The target was protein canopy homolog 2-like from Comatulida.

Target sequence: MANDWLRVCWLVLLPLLQAAAKRDQALYCGACKALIDELEYAITEVESHKMIDVGSFRINPDGTQTQEKVPYAGSEVHLIELFEEICEKMKDYALSTDPVTQKRTYVRFNQRKGEDGLELKNISIDGETSKQLKYACQNVIEDHEEEILEVFRDKKPNKSHHVCSVMSELCSDNGEHDEL

Starting nanobody, numbered sequentially along the chain: QVQLVESGGGLVQTGGSLRLSCAASGRTSSIRLMGWFRQAPGKEREFVSSIYLKSDSTFYANSVKGRFTISRDNAKNTVYLQMNSLKAEDTAVYYCAAQVPPEGNMLEPENYDYWGQGTQVTVSS

Modelled complex:
């Protein structure tokens, strides 16, 4: 009994402490931007006409339950399903360091359908970078799930900037222009 | 149908250079990504380098970055791998490969639709 209680407390407290120990701004900014980009792409892959029933707990006088139908693509259901696996996409990202500014950015090296004209040169692919991004991606979801869901529900423009720079402050915005 | 033919392999001393070529023929207009893989004895086929044909974006395994350069000749549907500062661990059969849409992860051999027969590169110390 006492050992089970201590194990539960330790298992809960330990993940919270690890989530609070974020240090690498370039990594977490990159992970946040990649996460939002992957979520947006995944939404475009789903059939646009697919609908889901959003259950109503209200029972009509005839004993039936009114069902509301919403598009599946970009729904909260869709996003929560994506959160379980989306960070695996970080295997498709590599570190890019600007040779002049030394600014670190993380770029997708595997092109997806409809991604033409991306000019990436001399990209070195390193598995350690992918592992670091996956870990950071998971932490971004854990820390900012509600913010991400809000931005997608509200269909805000420039979702990456809103989540990653404005709401979470994981990215530093060099410009003072804020487009909402 | 696409055919890929490699050339330029051979025996070279450590520190030497080789240039591999991969000529594509057939329905080449559908090719989006071309790359090089290598397979050393007793090892699995591993990614070396790739180039997207529309953007000329280039990618390298970390083990070859700075020593190998991928390029292409648009007029000839040919991709080149310039290999400099060769080491004994670069000894392998080098394969040219191509992806058509839908493209997959460039690191995974199973995502490549067309393969060449391979050309041997041997680096003696």
């Amino acid at each position: 009994m006492a050992n089970d209680w201590l194990r539960v407390c330790w298992l809960v407290l330990l993940p919270l402490l690890q989530a609070a120990a974020k240090r690498d701004q370039a990594l977490y900014c990159g992970a946040c931007k990649a996460l939002i980009d992957e979520l947006e792409y995944a939404i475009t892959e789903v059939e646009s006409h697919k609908m889901i029933d959003v259950g109503s707990f209200r029972i009509n006088p005839d004993g039936t339950q009114t069902q509301e139908k919403v598009p599946y693509a970009g729904s909260e259901v869709h996003l929560i399903e994506l959160f379980e696996e989306i960070c695996e996409k970080m295997k498709d990202y590599a570190l890019s360091t600007d040779p002049v500014t030394q600014k670190r950015t993380y770029v997708r090296f595997n092109q997806r359908k409809g991604e033409d004209g991306l000019e990436l040169k001399n990209i070195s692919i390193d598995g350690e970078t992918s592992k670091q991004l996956k870990y950071a991606c998971q932490n971004v979801i854990e820390d900012h799930e509600e913010e991400i869901l809000e931005v997608f529900r509200d269909k805000k423009p420039n979702k990456s900037h809103h989540v990653c720079s404005v709401m979470s402050e994981l990215c530093s915005d060099n410009g003072e222009h804020d487009e909402l | 149908q696409v055919q890929l033919v490699e050339s330029g392999g051979g025996l070279v001393q450590t520190g030497g250079s080789l240039r591999l070529s991969c000529a594509a023929s057939g329905r080449t207009s559908s090719i989006r990504l071309m790359g090089w893989f290598r397979q050393a004895p007793g090892k699995e086929r591993e990614f070396v380098s790739s180039i997207y044909l529309k953007s000329d974006s280039t990618f390298y395994a970390n083990s070859v970055k700075g020593r190998f350069t991928i390029s292409r000749d648009n007029a000839k549907n040919t991709v080149y791998l310039q290999m400099n500062s060769l080491k004994a661990e670069d000894t392998a059969v080098y394969y040219c490969a191509a992806q058509v849409p839908p493209e997959g992860n460039m690191l995974e051999p199973e995502n490549y639709d067309y393969w060449g027969q391979g050309t041997q590169v041997t680096v003696s110390s």

All structures and binding effects described here were predicted by computation, and none was measured.

## Variant 1: Leu107→Trp

Binder Leu107, in CDR3, rested against target Phe109 and Ile125. Its replacement by tryptophan was computed to be strongly unfavorable, and the starting design remained the running best. The variant could not be placed reliably on the target, perhaps because the indole was too bulky for this hydrophobic patch.

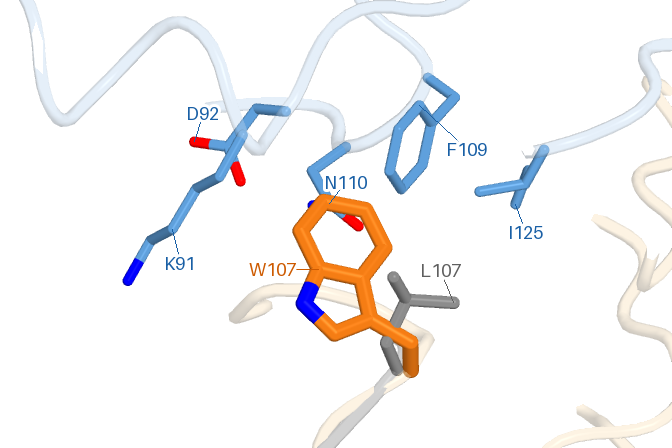
Leu107→Trp overlaid on the earlier pose, with the old side chain gray, the new one orange and target residues, including Phe109 and Ile125, blue. These views use one predicted model apiece and draw its polar contacts as dashes; only those that persist from model to model count as bonds in the text.

## Variant 2: Ser55→Thr

In CDR2, binder Ser55 lay against target Gly117. Threonine gave a predicted gain and was carried forward. It only grazed target Gly117, Leu118 and Glu119, while binder Asn62 gained contact with target Asp126 and binder Lys54 stopped packing against target Asp116. These shifts did not clearly explain the gain.

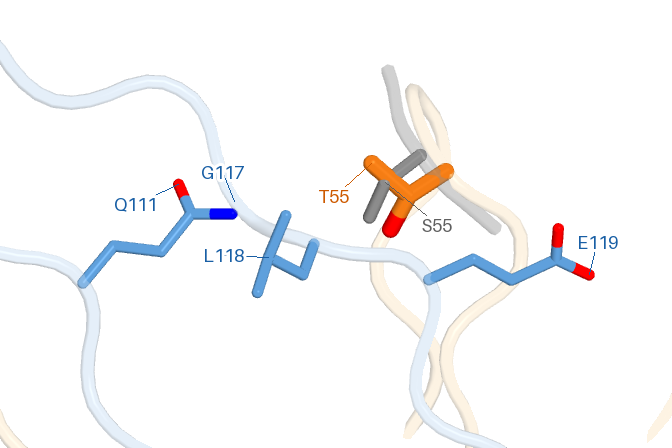
Ser55→Thr beside target Gly117, Leu118 and Glu119.

## Variant 3: Met106→Ile

Binder Met106, in CDR3, contacted target Phe109 and hydrogen-bonded through its backbone to target Asn110. Isoleucine was predicted to diminish binding sharply and was discarded. No dependable complex emerged; a β-branched residue may have fitted poorly where flexible methionine had lain.

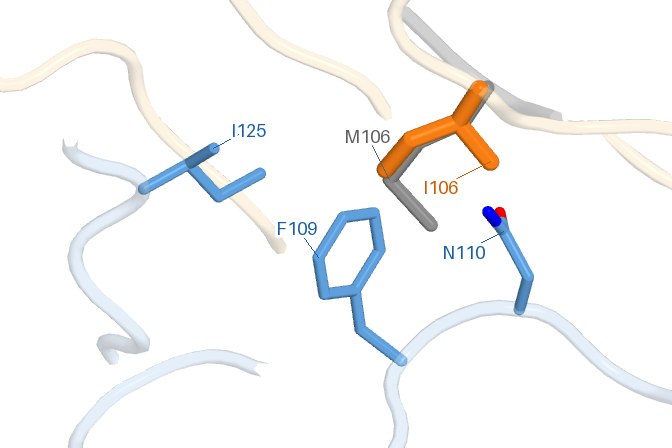
Met106→Ile near target Phe109, Asn110 and Ile125.

## Variant 4: Asn105→Ser

Asn105, in the binder's CDR3, hydrogen-bonded to target Asp92 and Asn110 and packed against the latter. Serine produced a large predicted gain and entered the running best. Of those contacts it kept only the hydrogen bond to Asn110. Elsewhere, binder Lys54 packed against target Asp116 again, and binder Phe59 lost contact with target Ile125. A smaller polar side chain may have let the loop settle more comfortably.

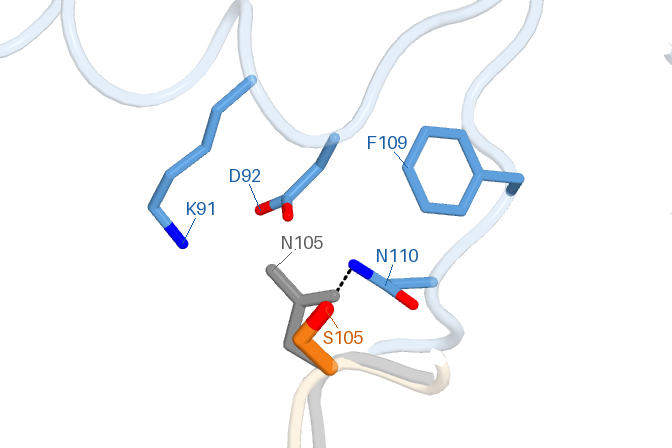
Asn105→Ser with target Asp92, Phe109 and Asn110.

## Variant 5: Gly104→Arg

Binder Gly104, in CDR3, made only glancing contact with target Asn110. Arginine left predicted binding essentially unchanged and was not retained. It engaged Asn110 no more closely, suggesting that the long side chain found no partner, although binder Glu103 now touched target Gln111.

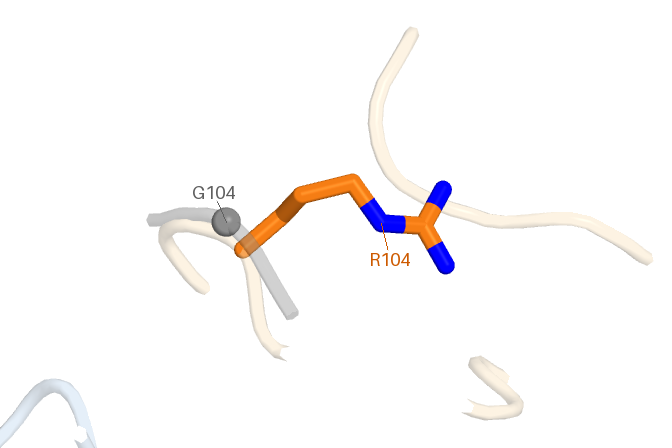
Gly104→Arg, with no target residue close enough to be drawn.

## Variant 6: Tyr52→Arg/Thr55→Tyr/Gln99→Lys

In CDR2, binder Tyr52 hydrogen-bonded to the backbone of target Phe109 and Gln111 and leaned on Gln111, while binder Thr55 skimmed target Asp116 through Glu119. Binder Gln99, in CDR3, had no stable target contact. The triple variant outperformed the running best in silico and replaced it.

Arg52 kept the bond to Phe109, Tyr55 lay along target Gly117, Leu118 and Glu119, and Lys99 remained unengaged. Binder Glu103 now met target Arg112 and Lys113, and binder Gly104 formed a backbone hydrogen bond with target Gln111. Packing was lost between binder Lys54 and target Asp116, and between binder Met106 and target Ile125. Aromatic coverage of the target loop plausibly helped, but no substitution was isolated.

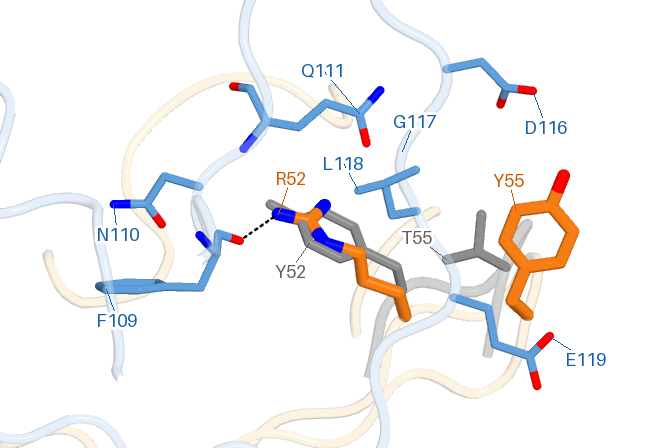
Thr55→Tyr and Tyr52→Arg with target Phe109, Gln111 and Asp116 through Glu119.

## Variant 7: Arg52→Tyr/Tyr55→Ser/Ser105→Asn

Three binder residues reverted to their starting identities: Arg52, bonded to the backbone of target Phe109; Tyr55, lying along target Gly117 through Glu119; and Ser105, bonded to target Asn110. The result was a predicted loss, and the running best stood. Tyr52 regained its contacts with target Gln111 and Asn105 its packing against Asn110, but Ser55 scarcely reached the loop. Added contacts at positions 52 and 105 therefore did not ensure a better prediction.

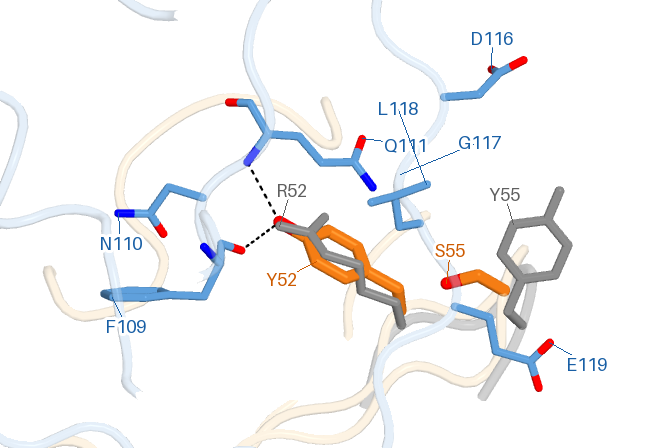
Arg52→Tyr and Tyr55→Ser with target Phe109, Gln111 and Gly117 through Glu119.

## Variant 8: Glu103→Tyr

Binder Glu103, in CDR3, sat against target Arg112 and Lys113. Tyrosine was computed to be neutral and was not adopted. It touched the same basic residues, which suggested that a negative charge was not essential there.

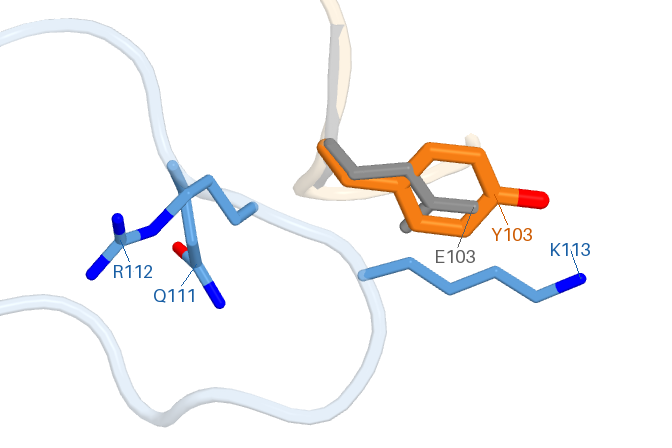
Glu103→Tyr beside target Gln111, Arg112 and Lys113.

## Variant 9: Tyr55→Trp/Phe59→Ser/Pro102→Leu

In CDR2, binder Tyr55 covered target Gly117 through Glu119, and binder Phe59 nestled among target Phe109, Leu120 and Ile123. Binder Pro102, in CDR3, brushed target Gln111. The variant greatly underperformed in silico and was dropped. Its binding geometry was uncertain. Removing the Phe59 ring from a hydrophobic cluster was a likely cause, though the other substitutions may have contributed.

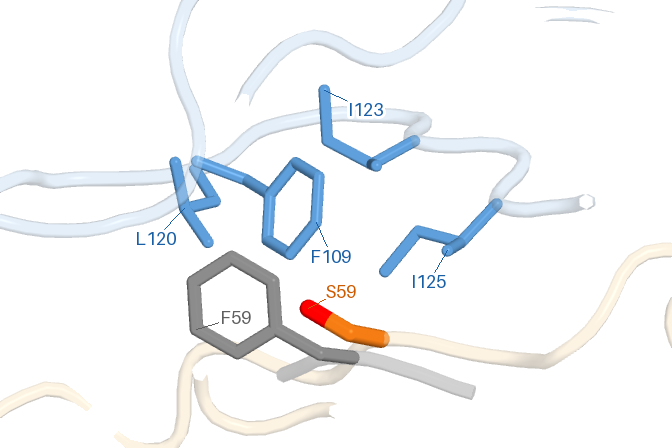
Phe59→Ser among target Phe109, Leu120, Ile123 and Ile125.

## Variant 10: Asp56→Gly

Asp56, in the binder's CDR2, lightly touched target Lys121. Glycine brought no appreciable predicted change, so aspartate stayed. Gly56 had no persistent target contact, while binder Tyr55 gained a hydrogen bond and packing with target Asp116. The side chain at position 56 appeared dispensable.

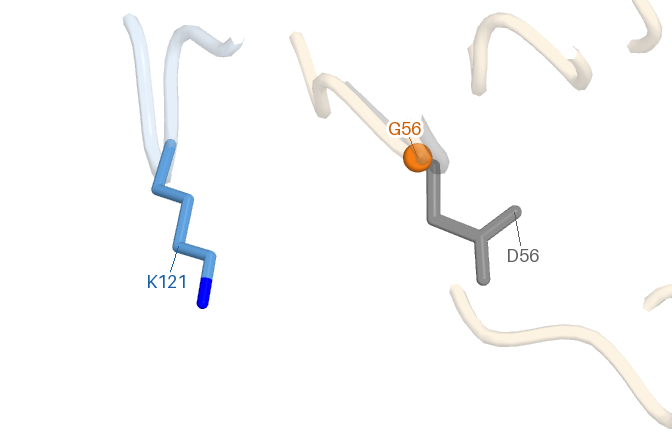
Asp56→Gly near target Lys121.

## Variant 11: Thr58→Ser/Glu103→Ser/Ser105→Ala

Binder Thr58, in CDR2, paired its backbone with target Leu120, Asn122 and Ile123, and its hydroxyl bonded to the Asn122 backbone. Binder Glu103 contacted target Arg112 and Lys113, and binder Ser105 bonded to target Asn110. A large predicted loss ruled the combination out. No trustworthy pose was obtained. Losing threonine's preference for an extended backbone, or the hydroxyl at position 105, could have been responsible.

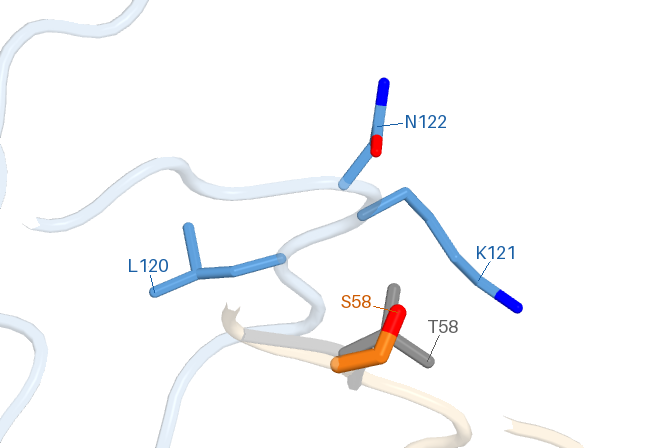
Thr58→Ser overlaid on the earlier pose, beside target Leu120, Lys121 and Asn122.

## Variant 12: Tyr55→Leu/Thr58→Arg/Leu107→Phe

These substitutions altered binder Tyr55, on target Gly117 through Glu119; binder Thr58, paired with the target backbone; and binder Leu107, against target Phe109 and Ile125. Together they were computed to be highly unfavorable and were not kept. The complex was too uncertain to interpret. Crowding by an aromatic ring at position 107 would agree with Leu107→Trp, but could not be separated from the other changes.

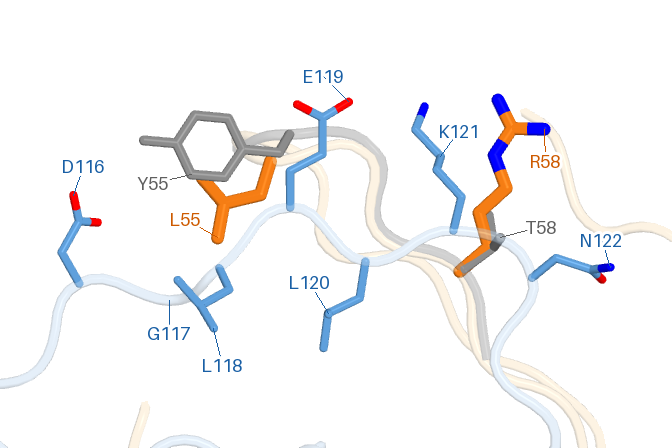
Tyr55→Leu and Thr58→Arg overlaid on the earlier pose, along target Asp116 through Asn122.

## Variant 13: Tyr55→Phe

This substitution removed the hydroxyl from binder Tyr55, which rested on target Gly117, Leu118 and Glu119. The variant roughly matched the running best in silico, and tyrosine was retained. Phe55 still contacted Gly117 and Glu119, implying that the ring mattered more than its hydroxyl.

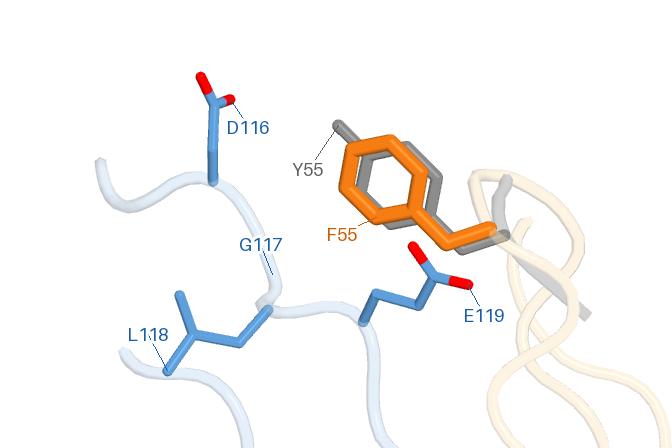
Tyr55→Phe beside target Asp116 through Glu119.

## Variant 14: Arg52→Phe/Lys54→His/Tyr55→His

Within the binder's CDR2, Arg52 bonded to the backbone of target Phe109, Lys54 formed a salt bridge with target Asp116, and Tyr55 spanned target Gly117 through Glu119. Replacing all three was predicted to diminish binding, and the variant was set aside. Phe52 merely grazed target Gln111, His54 had no lasting contact, and His55 reached only Glu119. The lost polar interactions and reduced loop coverage probably outweighed new packing between binder Pro102 and target Gln111.

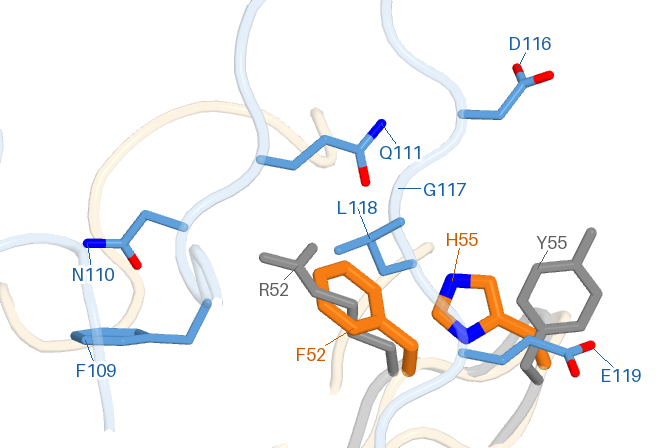
Tyr55→His and Arg52→Phe with target Phe109, Gln111, Asp116 and Glu119.

## Variant 15: Ser57→Asn/Thr58→Val/Phe59→Leu

Binder Ser57, in CDR2, hydrogen-bonded to the backbone of target Leu118 and Leu120 and packed against Leu120. Next to it, Thr58 paired with the target backbone and Phe59 contacted target Phe109, Leu120 and Ile123. The variant underperformed by a wide margin in silico and was rejected. It yielded no reliable arrangement, possibly because removing the hydroxyls and the ring disrupted this closely fitted segment.

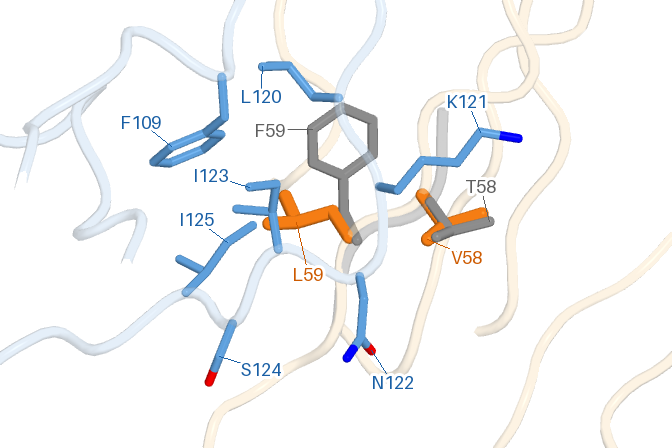
Phe59→Leu and Thr58→Val overlaid on the earlier pose, with target Phe109 and Leu120 through Ile125.

## Variant 16: Ser105→Gln

Binder Ser105 hydrogen-bonded to target Asn110. Glutamine was computed to be unfavorable, so serine remained. The bond survived, but binder Glu103 lost contact with target Lys113, and binder Gly104 lost its backbone bond to target Gln111. New contacts from binder Arg52 to target Gln111 and binder Lys65 to target Asn122 apparently did not compensate. As with asparagine, a larger amide side chain may have hindered the seating of CDR3.

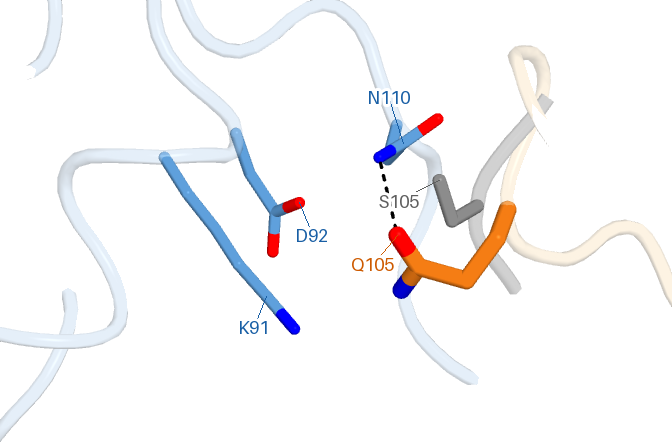
Ser105→Gln near target Lys91, Asp92 and Asn110.

## Variant 17: Phe59→Leu/Pro102→Leu/Gly104→Arg

Binder Phe59 sat among target Phe109, Leu120 and Ile123, while target Gln111 was brushed by binder Pro102 and backbone-bonded to binder Gly104. The three substitutions gave a large predicted loss and were not carried forward. No credible pose was found. Loss of the Phe59 ring was again a plausible cause, although arginine at position 104, neutral earlier, might have been less tolerable once that backbone engaged the target.

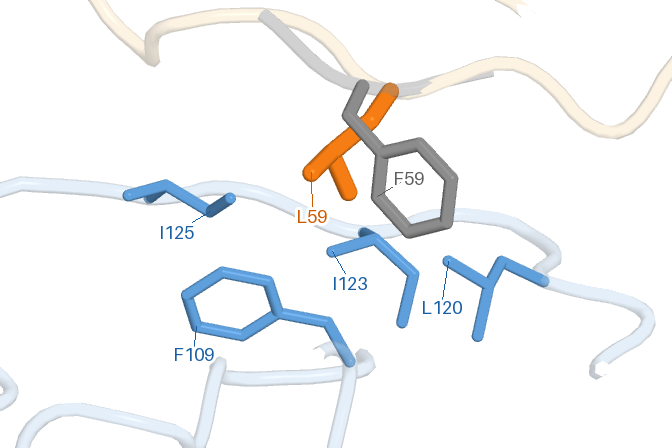
Phe59→Leu among target Phe109, Leu120, Ile123 and Ile125.

## The resulting design

The overall best design was variant 6, which carried Tyr52→Arg/Ser55→Tyr/Gln99→Lys/Asn105→Ser relative to the starting nanobody. It far outperformed the start in silico, and its interface was predicted with confidence.

Its sequence was: QVQLVESGGGLVQTGGSLRLSCAASGRTSSIRLMGWFRQAPGKEREFVSSIRLKYDSTFYANSVKGRFTISRDNAKNTVYLQMNSLKAEDTAVYYCAAKVPPEGSMLEPENYDYWGQGTQVTVSS

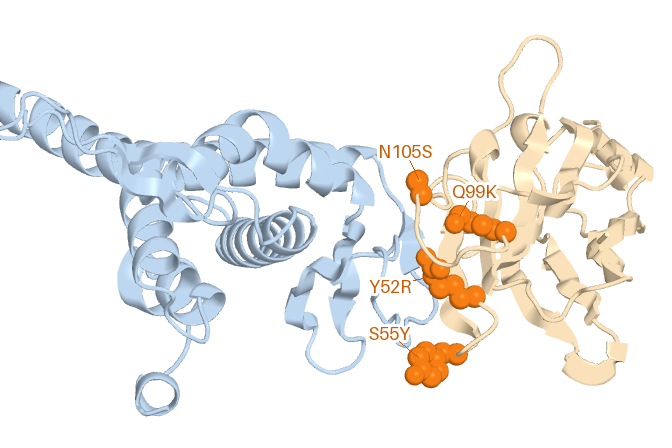
The whole complex, with the target pale blue, the binder pale orange and the side chains that differ from the start as orange spheres.

The predictions favored a binder whose Thr58, Tyr60 and Asn62 paired backbone to backbone with the target between Leu120 and Ile125. Alongside, binder Phe47, Phe59, Met106 and Leu107 covered the hydrophobic surface formed by target Phe109, Leu120, Ile123 and Ile125. Shape appeared critical here, since isoleucine at 106 and tryptophan at 107 each caused a large predicted loss. So did every variant that altered Thr58 or Phe59, although neither was changed alone.

Around this core, the predictions most clearly favored a small hydrogen-bonding residue at binder position 105, with serine preferred to asparagine or glutamine opposite target Asn110. Less directly, they favored tyrosine or phenylalanine at binder position 55, a hydrogen-bond donor at 52, and lysine at 54 facing target Asp116. Single substitutions at binder positions 56, 103 and 104 made little difference. The changes to avoid, on these predictions, were reshaping the hydrophobic core, disturbing the paired backbone segment and enlarging residue 105.